The starting design is a 125-residue nanobody that sits against a mostly helical patch of an antibiotic biosynthesis monooxygenase from Devosia sp.

Target sequence: MKYVIGWLRMKPGRRDDLLARIRPFAAASREEEGVIFFEVNPSDAEADVVTFVECYESEAVHQRHLATPEHDVLLADIALMGIGGRFHHIYPERTDTHDLAF

Starting nanobody: EVQLVESGGGLVEAGGSLRLSCVASGLTRFIYEMAWFRQVPGQEREFVSHINTQSGSTYYADSVKGRFTISRDNAKNAMYLQMNELKPDDTAVYYCAAARAPLYDGSVPENYGFWGQGTQVTVSS

This is the structural model for those sequences.
Amino acid sequence: MKYVIGWLRMKPGRRDDLLARIRPFAAASREEEGVIFFEVNPSDAEADVVTFVECYESEAVHQRHLATPEHDVLLADIALMGIGGRFHHIYPERTDTHDLAF
Amino acid sequence: EVQLVESGGGLVEAGGSLRLSCVASGLTRFIYEMAWFRQVPGQEREFVSHINTQSGSTYYADSVKGRFTISRDNAKNAMYLQMNELKPDDTAVYYCAAARAPLYDGSVPENYGFWGQGTQVTVSS
């Protein structure tokens, strides 16, 4: 299991443009085999920042996702509209899940 | 997309040297790991060497350590494998591979998303 958590900083005024391009990509990514979840949201703390929370069954699944033609289109959009970013690749030894229900 | 093309394979006598090249084209800006693997027909791909494209850190299989040297030319989007003191057991198809993210284990072929078509290396005794 692999988690990816990170953020991109966008050029001024470009965050909504990137979100409009990423959200369909995120929806398609959730349908890929071995993608457990893929969420992208605007940062509530910083106006030009987009945050990512992703989970994959394995490193190989993540790398297959990164190699898709759709991901290449996203990388071109990020290169055009973005300034930079930071991503943490997390390989947990243990994951405990606690569900809430009412 | 990224396309990888290997070259420099051929026939060489034992004890000789070859230099393999891998040229990357397409969206190469976001390649963070590159590697050489080799395969003998009927066997699984064997790790040879990998290089982190940002740090330049290099890694080798024990079987080639001290004989092979991996290197990269960022300006040419090229990776090289200098193979010295070649042995008949080095005979294989050599593949270039690349990944869009740094790898915790660059010796696993399933962790690479892009592959070349391979170049044959044959070492005669």

Numbering is sequential along each chain, with no antibody scheme applied. The binder's CDR1 loop lays Leu27 and Phe30 against target Leu75 and its neighbours, while CDR3 reaches from target Asp72 across Gln63 to Glu59 and Tyr91. All structures and binding outcomes here are computed; none has been measured. Each round makes a substitution in the incumbent, the best design so far.

Problem: Binder Pro102, in CDR3, only grazes target Gln63, His89 and Tyr91. Is Pro102Tyr likely to make the binder stickier toward the target?

Solution: No, likely far less sticky. The variant has no reliable pose, so contacts cannot explain the loss. Proline restricts the backbone and may be holding the loop in shape.

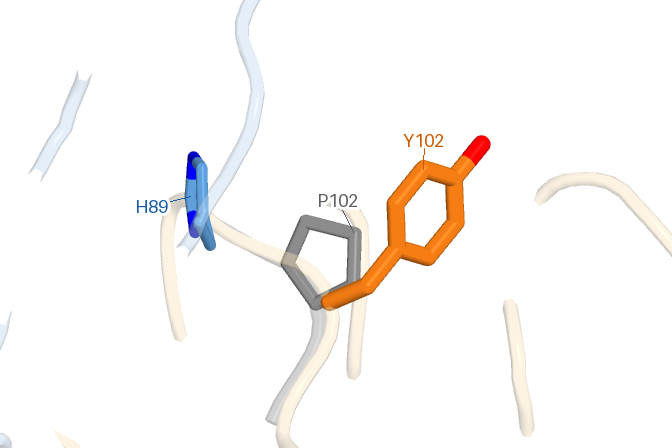
Pro102Tyr near target His89, with the old side chain gray, the new one orange and the target blue. Here and below, any dashes link polar atoms that lie close in one sampled model; the discussion ignores those that don't recur across predictions.

Problem: Pro102Phe replaces the same lightly touching proline with an aromatic ring that has no hydroxyl. Should we worry about binding?

Solution: Yes, binding is predicted to worsen. Placement is again uncertain, which suggests that tyrosine's hydroxyl is not the whole difficulty.

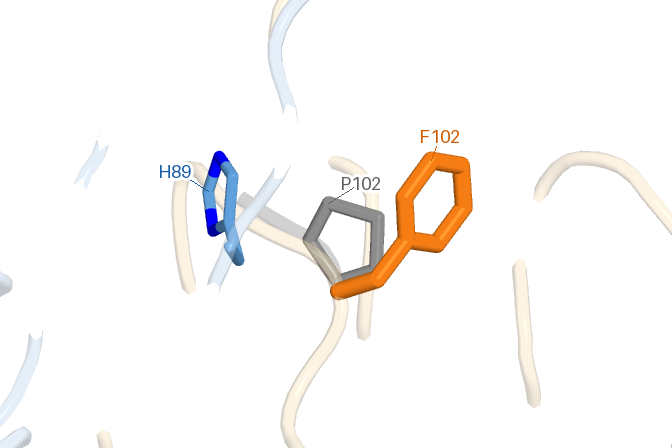
Pro102Phe beside target His89.

Problem: Binder Ala101 hydrogen-bonds through its backbone to target Gln63. What does Ala101His do to binding?

Solution: It greatly impairs predicted binding. No trustworthy arrangement emerges; with the backbone so near the target, there may be little room for a ring.

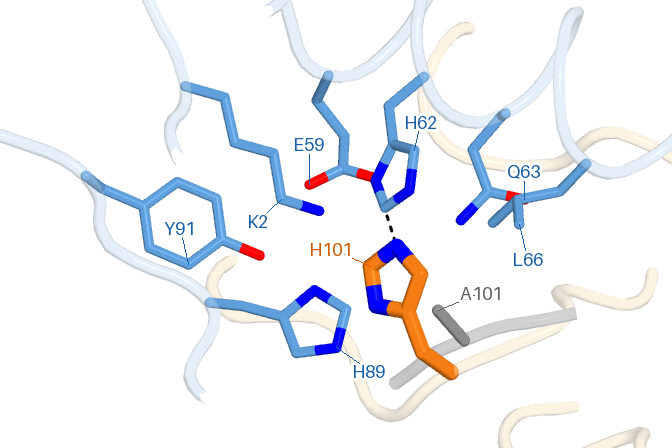
Ala101His among target residues including His62, Gln63, Leu66 and His89.

Problem: Pro102Leu puts a branched aliphatic side chain where the binder brushes target Gln63, His89 and Tyr91. Does it render the binder less effective?

Solution: Yes, far less effective in the prediction, with no dependable pose. Aromatic and aliphatic replacements both lose, so proline's compactness or rigidity probably matters.

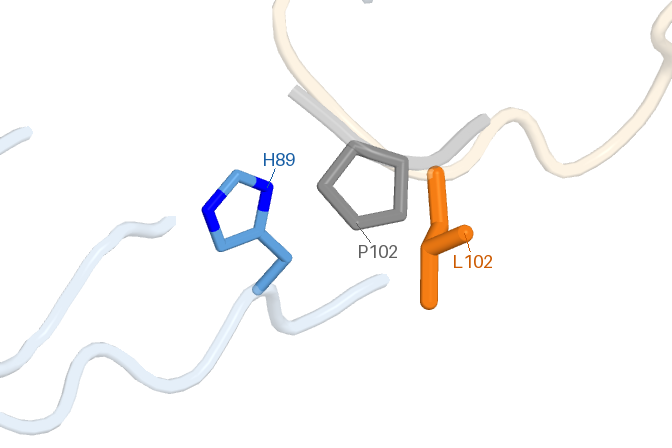
Pro102Leu next to target His89.

Problem: Ala101Pro alters the binder residue whose backbone bonds to target Gln63. How does this variant compare with the incumbent in affinity?

Solution: Its predicted affinity falls far short, and its position on the target is unresolved. Proline removes the backbone NH and limits backbone angles, either of which could upset that bond.

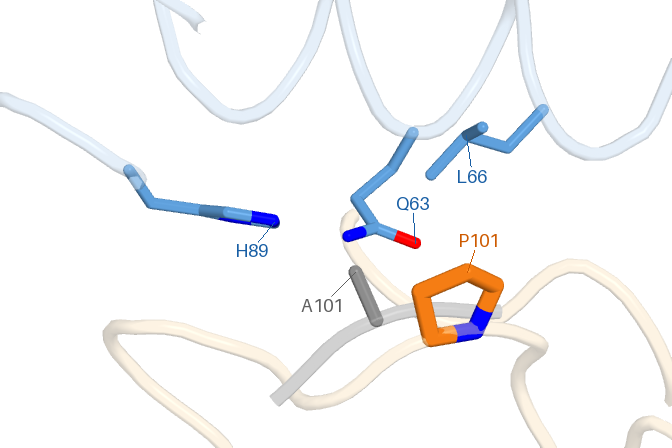
Ala101Pro with target Gln63, Leu66 and His89.

Problem: Binder Leu103 rests against target Glu59 and Gln63. Is Leu103Ile likely to make the binder stickier?

Solution: No, likely about unchanged, so leucine stays. Isoleucine only skims the same residues, suggesting that leucine's packing against this polar pair contributes little.

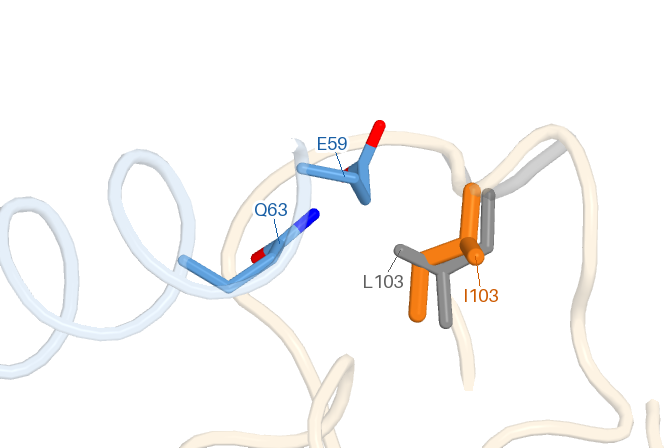
Leu103Ile facing target Glu59 and Gln63.

Problem: Binder Tyr32, in CDR1, makes no lasting contact with the target. Is there reason to worry that Tyr32Ile might harm binding?

Solution: Yes, binding is expected to worsen. Ile32 makes no lasting contact either. Elsewhere, binder Arg100 gains a hydrogen bond to the backbone of target Leu66, while binder Pro102 settles against target His89 and bonds through its backbone to Tyr91. These gains do not explain the decline; perhaps the tyrosine supports the binder's own loops.

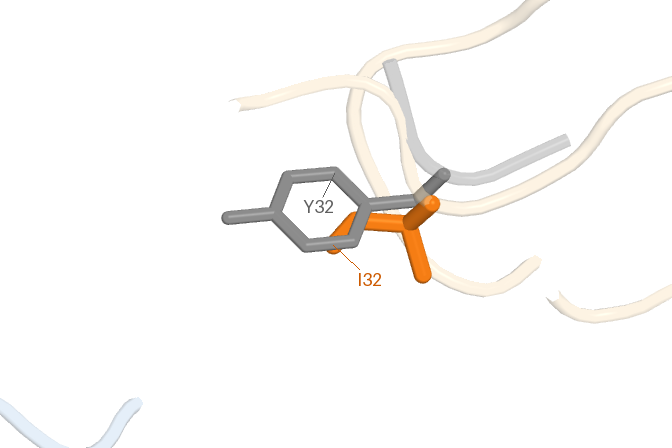
Tyr32Ile, with no target residue near enough to draw.

Problem: Binder Arg100 forms a salt bridge with target Asp72, lies against Leu66 and Leu75, and bonds through its backbone to Gln63. How does Arg100Trp affect binding?

Solution: It severely impairs modelled binding and leaves no convincing pose. Tryptophan offers hydrophobic surface but no positive charge, so the missing salt bridge is a plausible cause.

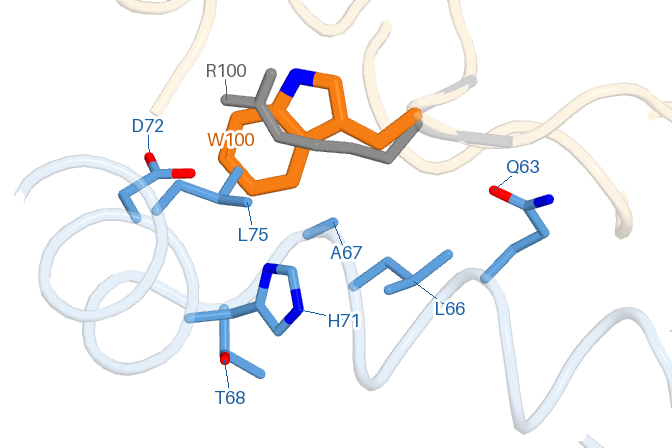
Arg100Trp laid onto the earlier design's pose, near target Gln63, Leu66, Asp72 and Leu75.

Problem: Arg100Gly removes the binder side chain that spans target Leu66, Leu75 and Asp72. Does that make the binder less effective?

Solution: Yes, it is predicted to be much less effective. The variant cannot be placed reliably. Glycine presumably gives up both charge pairing and packing, and may loosen the loop.

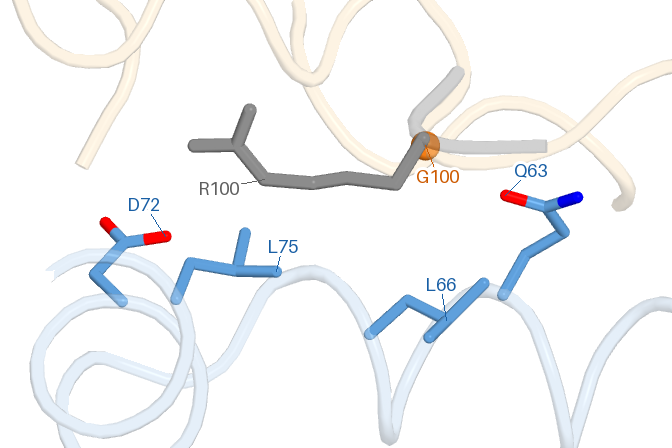
Arg100Gly overlaid on the earlier design's pose, with target Gln63, Leu66, Asp72 and Leu75.

Problem: Binder Phe30, in CDR1, covers target Leu75 and Ala79. How does the Phe30Ile variant compare with the incumbent in affinity?

Solution: It falls far short in the computation, with no clear placement. Isoleucine is hydrophobic too, but probably cannot cover this helix surface as a broad ring does.

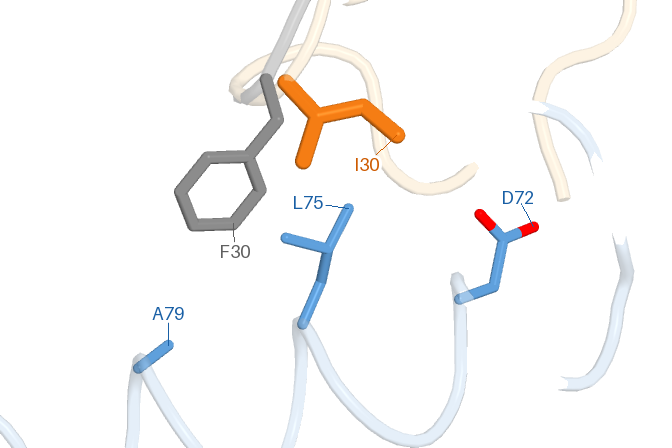
Phe30Ile laid onto the earlier design's pose, with target Asp72, Leu75 and Ala79.

Problem: Arg100His offers a polar ring in place of the binder arginine paired with target Asp72. Is it likely to make the binder stickier?

Solution: No, likely far less sticky, again without a settled pose. Histidine is shorter and mostly neutral. Taken together, the replacements suggest that this site needs arginine's reach and charge.

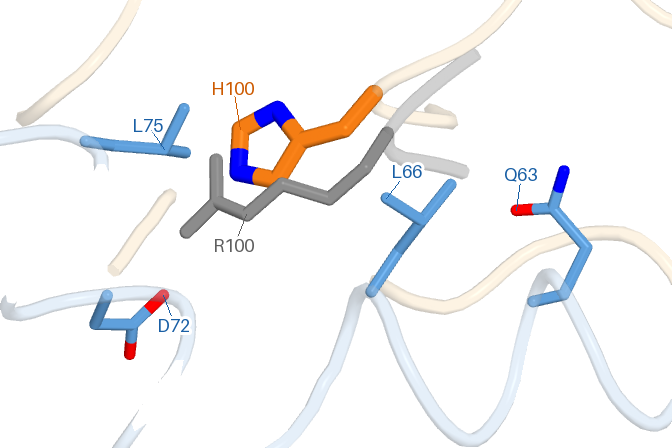
Arg100His with target Gln63, Leu66, Asp72 and Leu75.

Problem: Phe30Leu sets leucine where the binder's ring meets target Leu75 and Ala79. Should we be concerned for binding?

Solution: Yes, binding is predicted to worsen, and the pose is uncertain. Both aliphatic replacements lose, so the ring's size or flatness seems to matter beyond hydrophobicity alone.

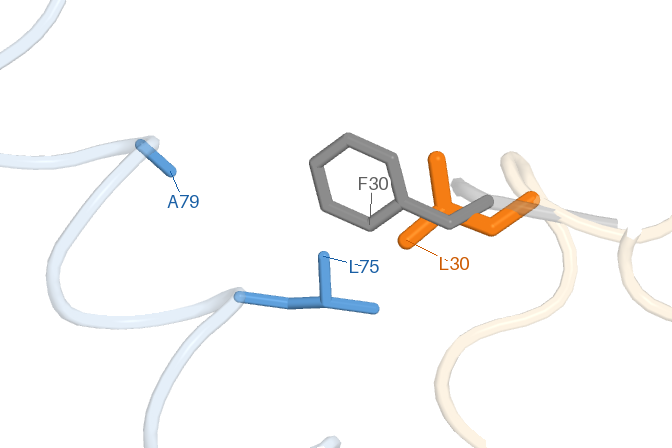
Phe30Leu against target Leu75 and Ala79.

Problem: Binder Leu103 still leans on target Glu59 and Gln63. What does Leu103Asn do to binding?

Solution: It enhances predicted binding, and the variant becomes the incumbent. Asn103 hydrogen-bonds to target Gln63. That bond may help, as may a smaller side chain beside these polar residues.

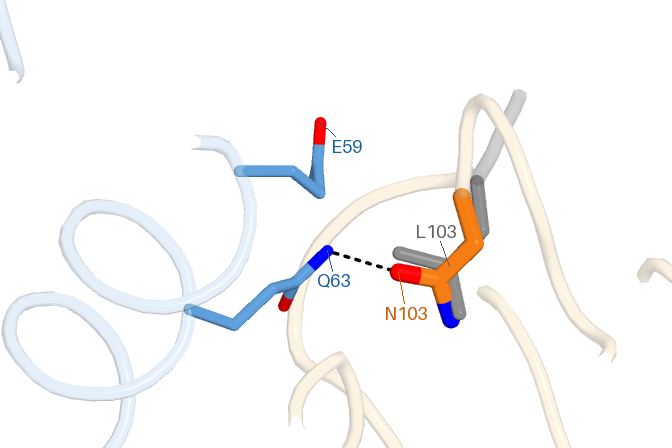
Leu103Asn beside target Glu59 and Gln63.

Problem: The binder's new Asn103 bonds to target Gln63. Does Asn103Tyr render the binder less effective?

Solution: Yes, far less effective by prediction, so asparagine stays. No reliable pose is found; the large ring probably crowds the space between loop and helix.

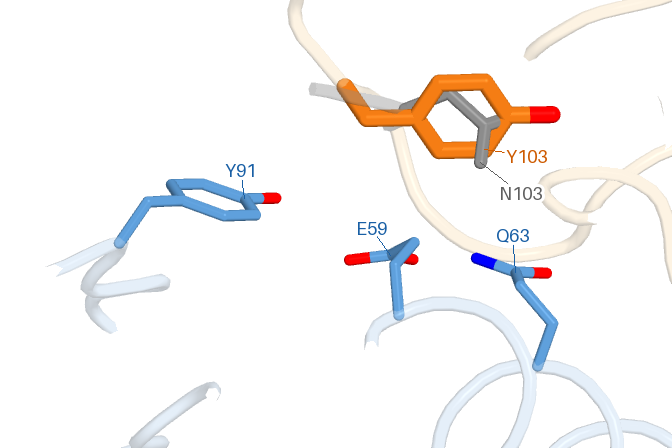
Asn103Tyr with target Glu59, Gln63 and Tyr91.

Problem: Binder Tyr104 nestles against target Tyr91. How does the Tyr104Phe variant compare with the incumbent in affinity?

Solution: It is predicted to outperform the incumbent, and Phe104 is carried forward with Asn103. The ring makes only light contact with target Glu59 and Tyr91, which does not account for the gain. Shedding the hydroxyl might lower the cost of moving the ring out of water.

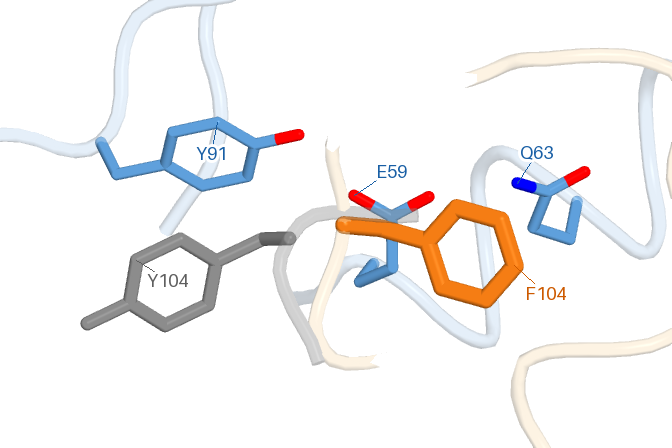
Tyr104Phe near target Glu59, Gln63 and Tyr91.

Problem: In this incumbent, binder Asn103 no longer holds a consistent target contact. Is Asn103Val likely to make the binder stickier?

Solution: Yes, likely stickier, and valine is kept. Val103 merely brushes target Glu59 and Gln63, but Glu59 gains hydrogen bonds with the backbones of binder Phe104 and Asp105 and with binder Asn111. A compact, beta-branched residue may shape the loop so that its neighbours can engage the glutamate.

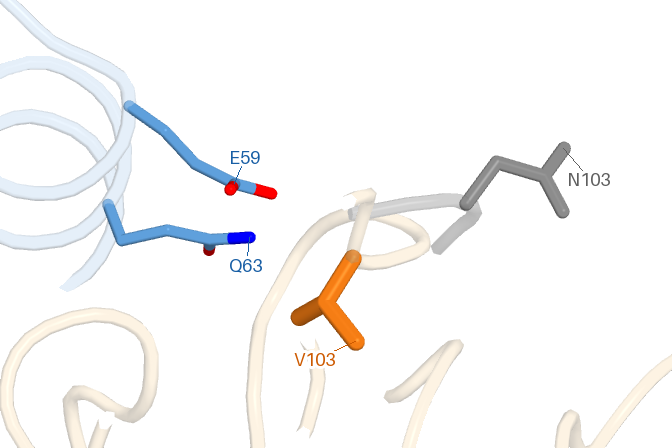
Asn103Val facing target Glu59 and Gln63.

Problem: Binder Asn111 touches and hydrogen-bonds to target Glu59, and also bonds to the backbone of target Ala60. Should we worry that Asn111Tyr might wreck binding?

Solution: Yes, binding is predicted to worsen sharply, and the incumbent stands. Tyr111 lies against target Glu59 and Ala60 without asparagine's hydrogen bonds, and the backbone bonds from binder Phe104 and Asp105 to Glu59 vanish too. The bulky ring appears to disrupt a polar network that packing cannot replace.

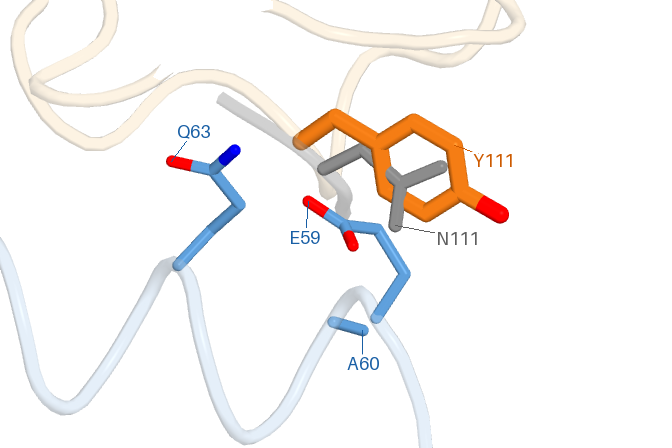
Asn111Tyr with target Glu59, Ala60 and Gln63.

The best design overall is Leu103Val/Tyr104Phe. It is predicted to bind far better than the start, and its interface is modelled with confidence.

Final sequence: EVQLVESGGGLVEAGGSLRLSCVASGLTRFIYEMAWFRQVPGQEREFVSHINTQSGSTYYADSVKGRFTISRDNAKNAMYLQMNELKPDDTAVYYCAAARAPVFDGSVPENYGFWGQGTQVTVSS

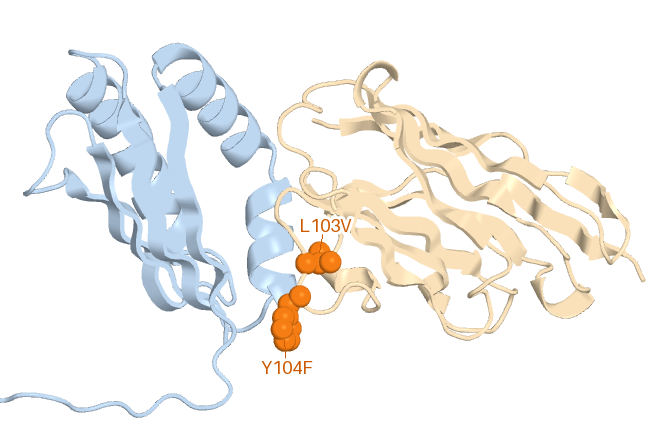
The whole final complex, with the target pale blue, the binder pale orange and the Leu103Val/Tyr104Phe side chains as orange spheres.

The predictions favor a binder that combines hydrophobic cover around target Leu75 with polar partners for target Asp72, Gln63 and Glu59. On the binder, that means a long, positive Arg100, an aromatic Phe30 alongside Leu27, a small Ala101 whose backbone reaches Gln63, and a rigid Pro102. Binder Glu1 and Phe114 also contact target Asp72 and Ala67 respectively, though they, like Leu27, remain untested.

Around target Glu59, the predictions favor a compact valine at binder position 103, phenylalanine at 104 against target Tyr91, and the small amide of Asn111, with the backbone at 104 and 105 bonding to the glutamate. They disfavor bulky rings at binder positions 101, 102, 103 and 111, proline at 101, leucine at 102, aliphatic replacements for Phe30 or Tyr32, and giving up Arg100.